The binder, a nanobody, covers a patch of Immunity protein 74 made of several strands and their neighbouring loops, where hydrophobic side chains lie among polar and charged ones.

Target sequence: MKITGTRSTITFDLENGFLLKAQGELLINKKFVVYKDSMTHWEPPHENLPITPREIDNIINMAKKMESDQTIQLDFI

Starting nanobody: EVQLQASGGGLVQAGGSLRLSCAASRSISSFDLNGWYRQAPGKQRELVASINTAGETYYPDSVKGRFAISRDNAENTVYLQMNSLKPEDTAVYYCNTLEGVFKEFWGQGTQVTVSS

Here is the predicted structure of the unmutated complex.
Amino acid sequence: MKITGTRSTITFDLENGFLLKAQGELLINKKFVVYKDSMTHWEPPHENLPITPREIDNIINMAKKMESDQTIQLDFI
Amino acid sequence: EVQLQASGGGLVQAGGSLRLSCAASRSISSFDLNGWYRQAPGKQRELVASINTAGETYYPDSVKGRFAISRDNAENTVYLQMNSLKPEDTAVYYCNTLEGVFKEFWGQGTQVTVSS
Repeated sequence: MKITGTRSTITFDLENGFLLKAQGELLINKKFVVYKDSMTHWEPPHENLPITPREIDNIINMAKKMESDQTIQLDFI
Repeated sequence: EVQLQASGGGLVQAGGSLRLSCAASRSISSFDLNGWYRQAPGKQRELVASINTAGETYYPDSVKGRFAISRDNAENTVYLQMNSLKPEDTAVYYCNTLEGVFKEFWGQGTQVTVSS
């Protein structure tokens, strides 16, 4: 999985053609807050496919494992 | 690709001051966050200052009131002013920047040694 973003957005690229864009915020103490309620839709061309709670949990778990490789800390709220 | 060059380290007596510089190879106004980290032997690297594009700053309690981060967009340089230095501040200091938030760039370290 690859993670990209802006100061207010984060994109989870599953590297299989599926991307999830969520809302967030880069904090000054090098934390990035991700709003879980914004994890609701796949990016085009898959925007009409459902996203399940299990898929959301899987993305969160994969992202948490990636924290050990960088200094930014993700906080899902 | 961004290249960062940290400088200004050295040996200083306790109570003294140093100013570290981090010169970037391109405009620093495009970076989401600039920071200074330090690492003492046998310790984990720790964030000691950060500054965002709006000029907001962060310091941990261990250095708050003694350290000041600033930037000069015209010189593409981020500074760390370190005052009232203590032997505990002895470390290698690294500058770091974020581009697109999740892409990190690191400078080479500069040694700061504070004698008692």

Residues are numbered sequentially along each chain, not by an antibody scheme. All structures and binding changes here are computed predictions, not observations.

Problem: The binder's CDR3 takes G100R and E104D. Gly100 grazes the target's Gly5, while Glu104 forms a salt bridge with its Lys30 and hydrogen-bonds to its Thr71. Is predicted binding up, down or flat?

Solution: Up, and this variant becomes the current lead. Arg100 still only grazes Gly5. The shorter Asp104 keeps the salt bridge but releases Thr71, and the binder's Gln44 and Arg45 now reach the target's Asp69. The framework may sit more favorably, though neither change can be credited alone.

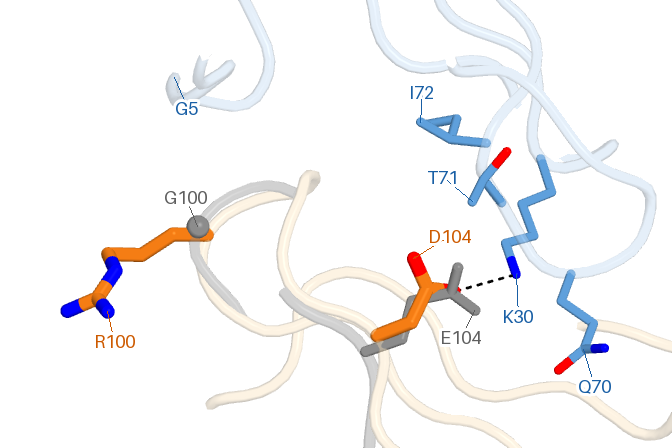
E104D and G100R beside the target's Gly5, Lys30 and Thr71, with old side chains gray, new ones orange and target residues blue. The close-ups each come from a single predicted structure, whose polar contacts are dashed; only those that persist from model to model count as bonds in the text.

Problem: Claim: S50M, A54D and R100D improve on the current lead. In CDR2, Ser50 hydrogen-bonds to the backbone of the target's Ile28 and Ala54 makes no steady contact; Arg100 skims the target's Gly5. Agree or disagree?

Solution: Disagree; predicted binding is worse. Met50 rests against Ile28, Asp54 pairs with the target's Arg7, and Asp100 forms a backbone hydrogen bond with Gly5. These gains may not offset losing the framework contacts with the target's Asp69.

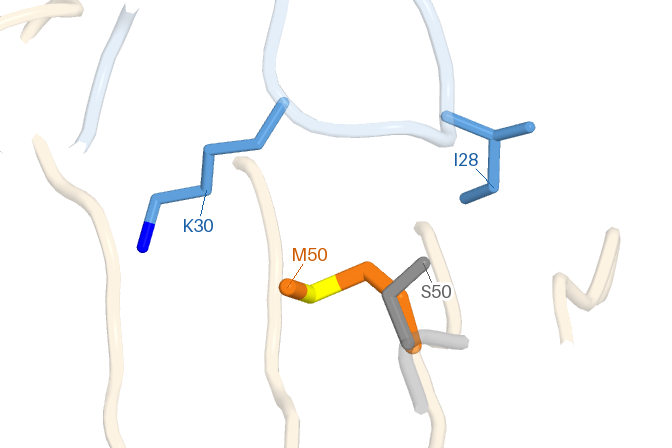
S50M near the target's Ile28 and Lys30.

Problem: Ala54 has no steady partner, and CDR3's Val101 lies against the target's Thr6, Arg7, Leu26 and Phe32. If I introduce A54D and V101T, does predicted binding go down?

Solution: Yes, it drops. Asp54 finds no partner. Thr101, shaped like valine but bearing a hydroxyl, hydrogen-bonds to the target's backbone at Thr6 and Arg7. The framework again loses the target's Asp69, a possible cause.

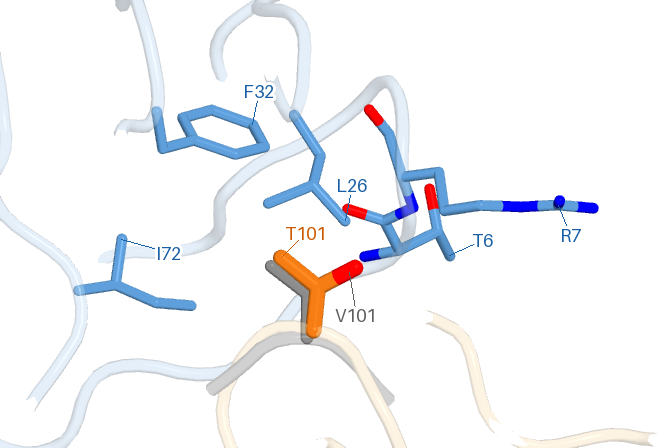
V101T among the target's Thr6, Arg7, Leu26 and Phe32.

Problem: Ser50 bonds to the target's Ile28 backbone, and Val101 sits by its Leu26 and Phe32. Up, down or flat: predicted binding after S50M and V101T?

Solution: Down, by a lot. Met50 trades its hydrogen bond for packing against the target's Ile28 and Lys30, Thr101 makes the same backbone bonds, and the binder's Gln44 leaves the target's Asp69. The contacts do not explain so large a fall.

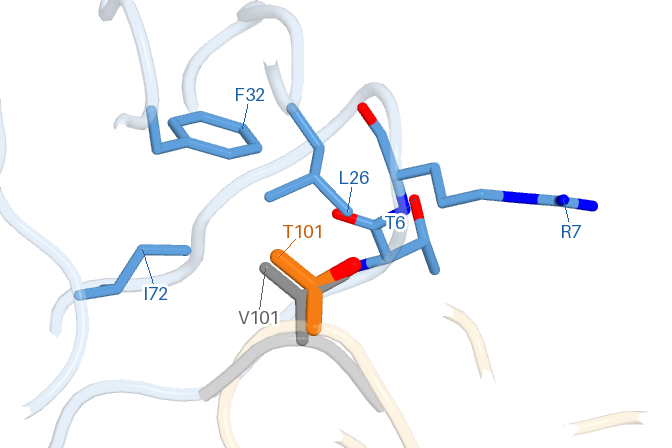
V101T with the target's Thr6, Arg7, Leu26 and Phe32.

Problem: Claim: those same changes, S50M and V101T, beat the current lead when joined by K103R, at a CDR3 lysine with no steady target contact. Agree or disagree?

Solution: Disagree; predicted binding is far worse. No reliable bound arrangement emerges, so there are no contacts to interpret.

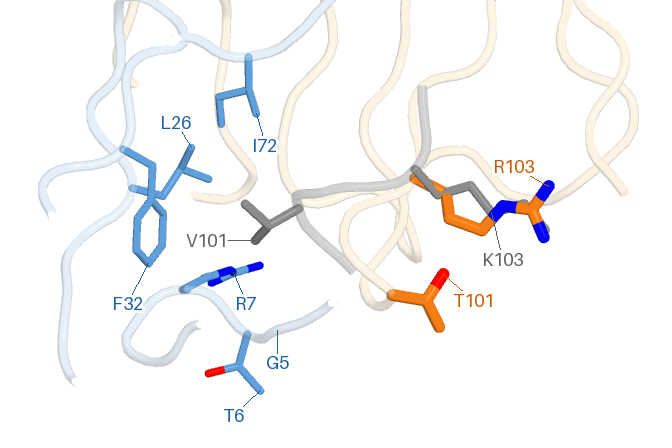
V101T and K103R laid onto the earlier design's pose, near the target's Gly5, Thr6 and Phe32.

Problem: CDR3's Asn96 hydrogen-bonds to the target's Lys30, and Asp104 pairs with the same lysine. If I introduce N96H and D104E, does predicted binding go down?

Solution: Yes, steeply, and the binder's placement becomes uncertain. Glutamate reached Lys30 in the starting design, so the bulkier histidine is the likelier, though unproven, problem.

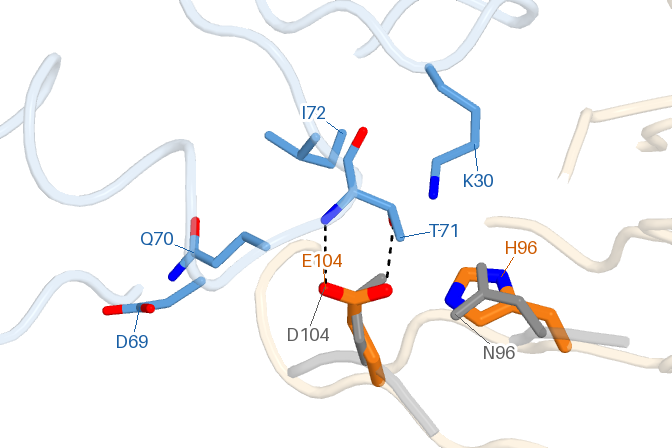
D104E and N96H near the target's Lys30 and Thr71.

Problem: CDR1's Asp32 forms a salt bridge with the target's Arg7, which CDR2's Thr53 brushes. Is predicted binding up, down or flat after D32E and T53S?

Solution: Far down, with no dependable pose. Both changes are conservative, but glutamate's extra length may fit poorly beside Arg7.

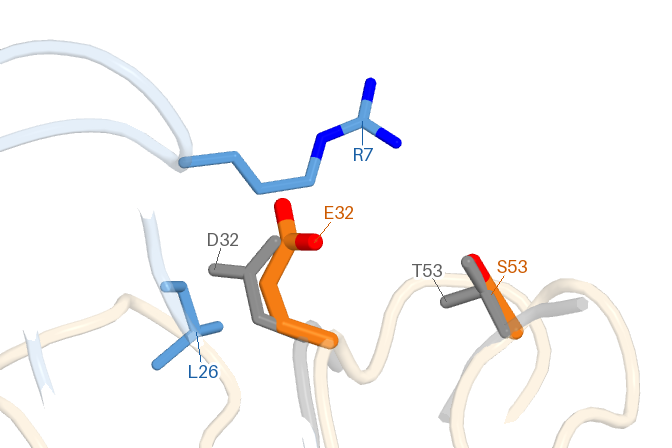
D32E and T53S near the target's Arg7 and Leu26.

Problem: Claim: S50M, R100D and V101T make a better binder. The old residues meet the target at the Ile28 backbone, faintly at Gly5, and around Leu26 and Phe32, respectively. Agree or disagree?

Solution: Agree; it is predicted to bind better and becomes the current lead. Met50 covers the target's Ile28 and Lys30, Thr101 bonds to its Thr6 and Arg7 backbone, and the binder's Asp32, Leu33 and Leu98 gather on the target's Leu26. Only R100D separates this from the poor S50M and V101T variant, so it makes the difference in this background. Asp100 hardly meets the target; perhaps its negative charge suits the neighbourhood of Arg7.

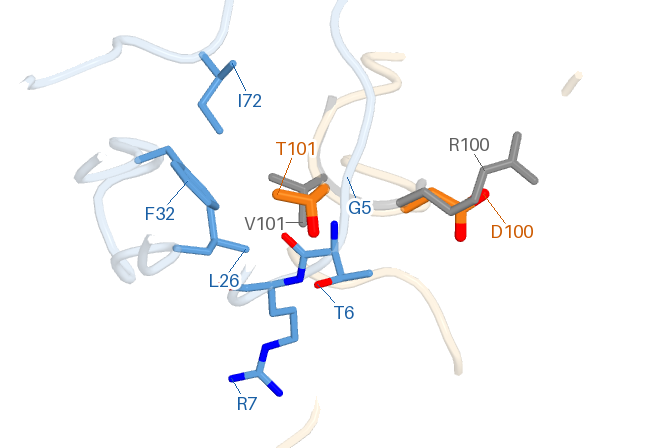
V101T and R100D beside the target's Gly5, Thr6, Arg7 and Leu26.

Problem: Asp32 now lies against the target's Arg7 and Leu26, and CDR3's Leu98 against its Leu26 and Lys30. If I introduce D32P and L98A, does predicted binding go down?

Solution: Yes, sharply. Pro32 keeps both neighbours, but little Ala98 leaves Leu26 and scarcely reaches Lys30. The binder's Thr101 also loses its bond to the Arg7 backbone. Lost hydrophobic cover and lost charge could both contribute.

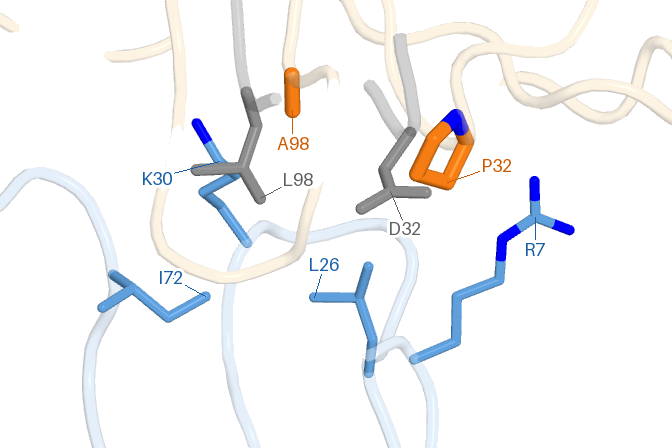
D32P and L98A near the target's Arg7, Leu26 and Lys30.

Problem: Asp32 touches the target's Arg7 and Leu26, and Asp100 skims its Gly5. Up, down or flat: predicted binding after D32Y and D100N?

Solution: Down, heavily. Tyr32 extends to the target's Thr6 and Asn100 stays peripheral, while the binder's Thr101 loses Leu26 and its Arg7 backbone bond. The ring may crowd CDR3, and both changes remove negative charge near Arg7.

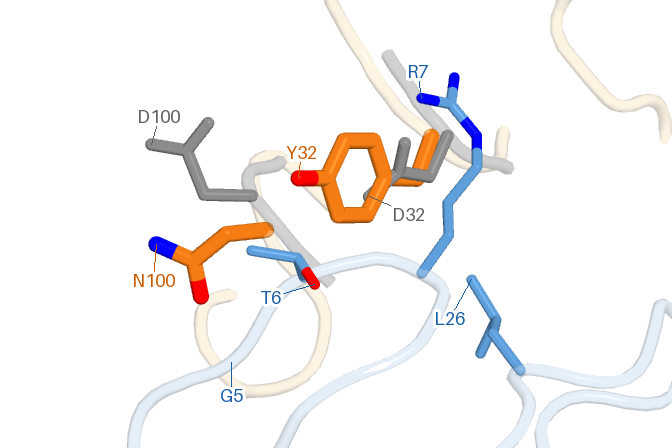
D32Y and D100N beside the target's Gly5, Thr6, Arg7 and Leu26.

Problem: Claim: D32E with T101V improves on the current lead. Asp32 sits against the target's Arg7 and Leu26, and Thr101 bonds to its Thr6 and Arg7 backbone. Agree or disagree?

Solution: Disagree; predicted binding is much worse. Glu32 gains a salt bridge with Arg7, but Val101 has no hydroxyl for the backbone bonds, and the binder's Leu98 slips off Leu26. The new ion pair apparently cannot cover those losses.

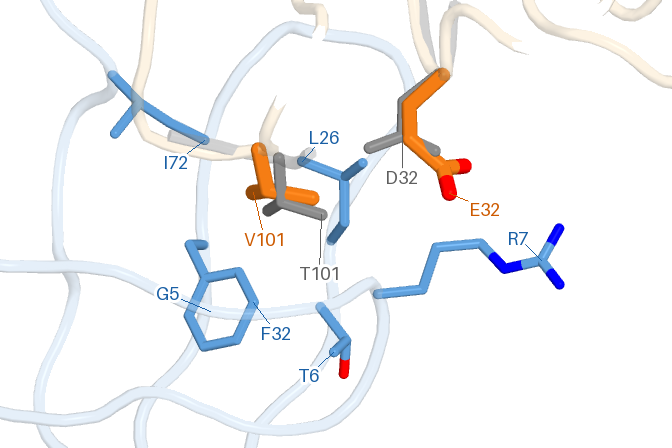
T101V and D32E among the target's Thr6, Arg7, Leu26 and Phe32.

Problem: Leu98 covers the target's Leu26 and Lys30, and CDR3's Phe102 nestles among its Ile3, Thr4, Gly5, Ile10, Phe32 and Ile72. If I introduce L98I and F102W, does predicted binding go down?

Solution: Yes, greatly, and no trustworthy pose remains. Tryptophan may overfill this hydrophobic pocket, or isoleucine's branching may disturb the loop.

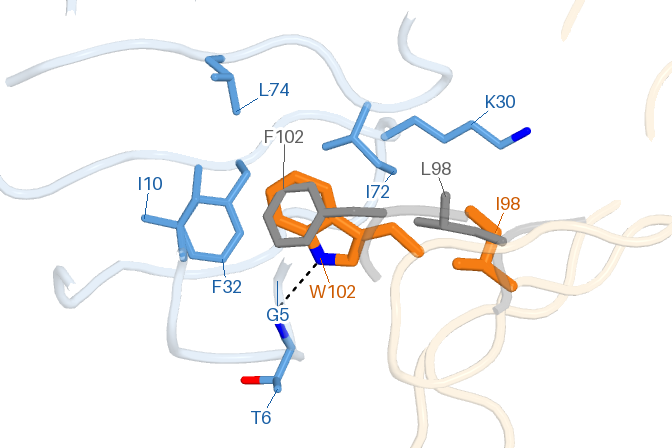
F102W and L98I near the target's Ile10, Lys30, Phe32 and Ile72.

Problem: Asp32 meets the target's Arg7 and Leu26, and CDR2's Tyr58 lies over its Ile28 and Asn29. Is predicted binding up, down or flat after D32Y and Y58S?

Solution: Far down, without a settled pose. Serine is probably too small to cover that target loop, though Tyr32 may share the blame.

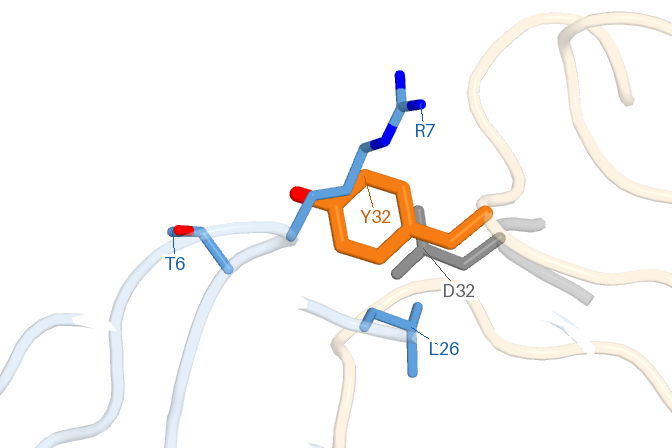
D32Y near the target's Thr6, Arg7 and Leu26.

Problem: Claim: T53S and F102N give a better binder. Thr53 brushes the target's Arg7, and Phe102 occupies the pocket lined by its Ile3, Ile10, Phe32 and Ile72. Agree or disagree?

Solution: Disagree; it is predicted to bind far worse. Ser53 still brushes Arg7, but Asn102 only skims the target's Thr4, Gly5 and Thr71. The small polar amide leaves the hydrophobic pocket unfilled, which is the likely cost.

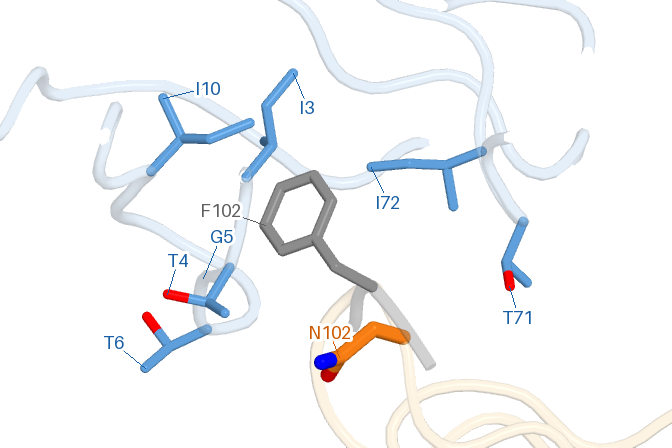
F102N near the target's Ile3, Gly5, Ile10 and Ile72.

Problem: CDR1's Leu33 touches the target's Leu26, Ile28 and Lys30, Asp100 grazes its Gly5, and Phe102 fills the pocket. If I introduce L33I, D100N and F102W, does predicted binding go down?

Solution: Yes, markedly, and the binder cannot be placed reliably. An oversized ring is again plausible, but the other changes are not ruled out.

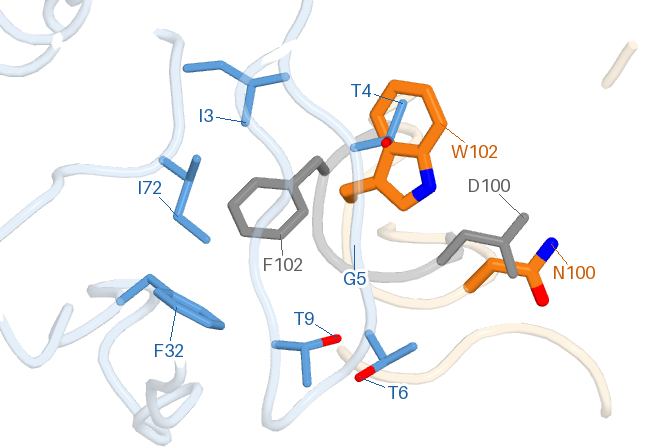
F102W and D100N laid onto the earlier design's pose, near the target's Ile3, Gly5, Phe32 and Ile72.

Problem: Asp32 rests on the target's Arg7 and Leu26, with Phe102 in the pocket. Up, down or flat: predicted binding after D32S and F102V?

Solution: Down a long way, with no convincing pose. Valine is hydrophobic but probably too short for the pocket, and serine removes a charge near Arg7.

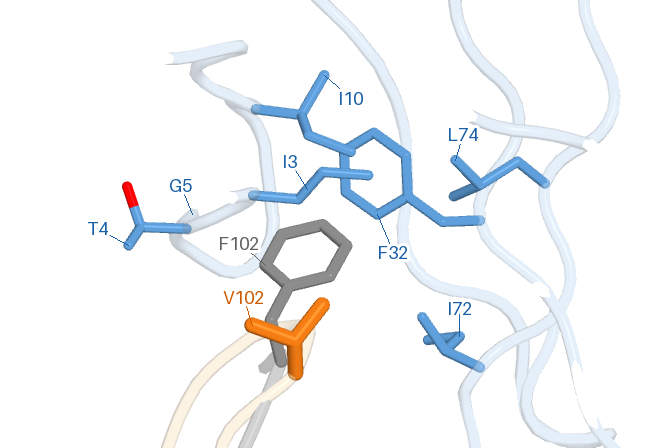
F102V among the target's Ile3, Ile10, Phe32 and Ile72.

Problem: Claim: L98G, T101P and F102Y beat the current lead. The old residues respectively cover the target's Leu26 and Lys30, bond to its backbone, and fill its pocket. Agree or disagree?

Solution: Disagree; predicted binding is far worse and the pose unresolved. Glycine removes packing, proline cannot donate hydrogen bonds, and tyrosine brings a hydroxyl to a greasy site. Any could be responsible.

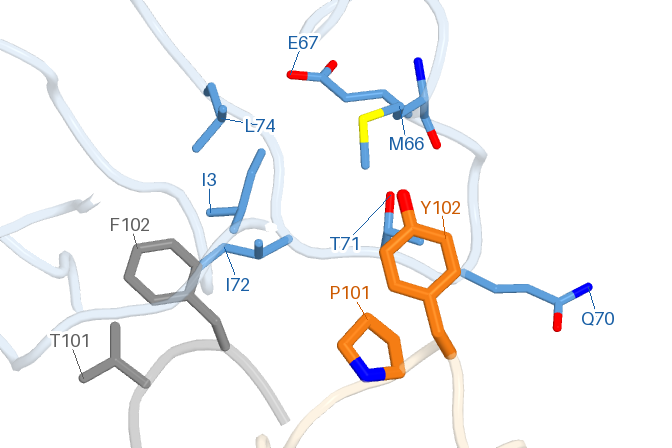
F102Y and T101P laid onto the earlier design's pose, near the target's Ile3, Ile72 and Leu74.

Problem: Asp32 contacts the target's Arg7 and Leu26, and CDR2's Asn52 leans on its Ile28. If I introduce D32E and N52L, does predicted binding go down?

Solution: Yes, severely, leaving no credible pose. Leucine might seem suited to Ile28, but its effect cannot be separated from that of Glu32, which has appeared only in poor variants.

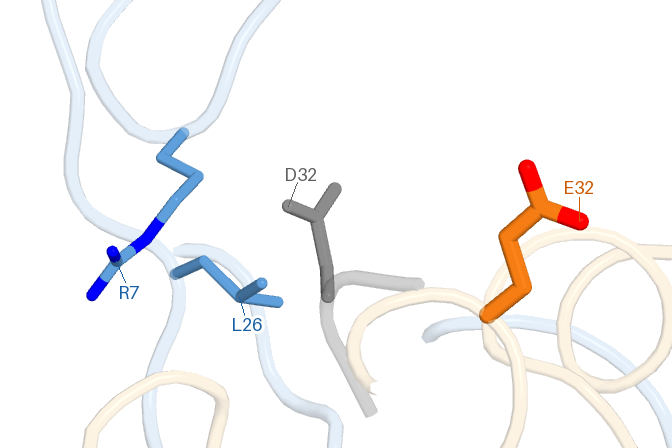
D32E laid onto the earlier design's pose, beside the target's Arg7 and Leu26.

Problem: CDR2's Thr57 lightly touches the target's Ile28, and Lys103 has no steady partner. Is predicted binding up, down or flat after T57I and K103R?

Solution: Up, and both changes are kept. Ile57 still only grazes Ile28 and Arg103 finds no lasting contact, so the contacts do not explain the gain.

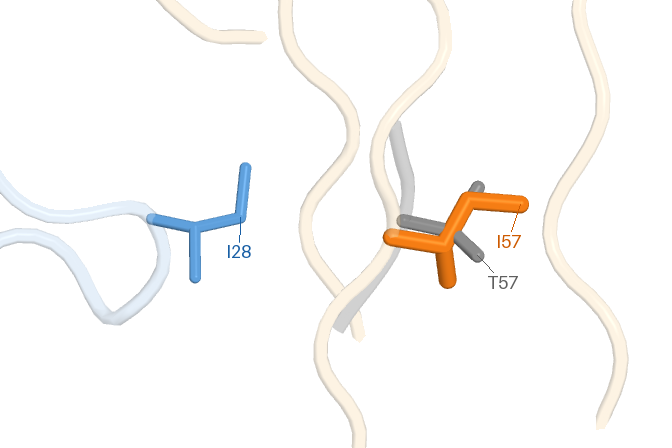
T57I beside the target's Ile28.

That variant is the best overall. It carries S50M, T57I, G100D, V101T, K103R and E104D, has a confidently modelled interface, and is predicted to bind far better than the start.

Final sequence: EVQLQASGGGLVQAGGSLRLSCAASRSISSFDLNGWYRQAPGKQRELVAMINTAGEIYYPDSVKGRFAISRDNAENTVYLQMNSLKPEDTAVYYCNTLEDTFRDFWGQGTQVTVSS

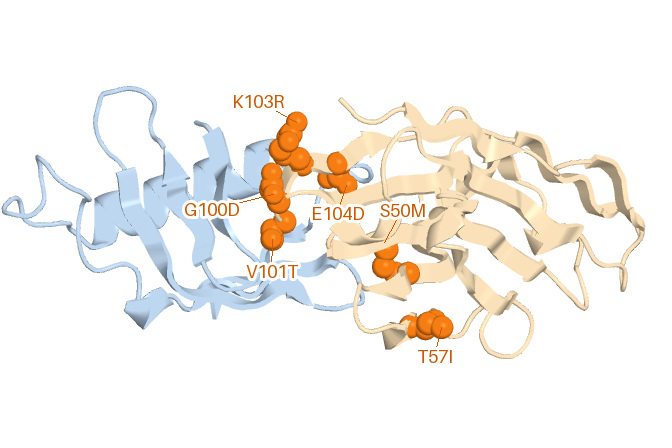
The final complex, with the target pale blue, the binder pale orange and side chains that differ from the start as orange spheres.

The predictions favor a binder with phenylalanine at 102, filling the target's pocket of Ile3, Ile10, Phe32 and Ile72. They favor surrounding the target's Lys30 with polar partners, here Tyr37, Asn96 and Asp104. The binder's Leu33, Met50, Tyr58 and Leu98 cover the target's stretch from Leu26 to Lys30, while its framework meets the target's Asp69 and Gln70. Near the target's Arg7, the preference is for aspartate at binder position 32 and a backbone-bonding threonine at 101, the latter favored only alongside Met50 and Asp100.

The predictions argue against replacing the binder's Phe102 or Asp32, shrinking its Leu98, or adding a salt bridge at the expense of packing and backbone bonds. Because these changes always came with others, each warning about a single position remains an inference.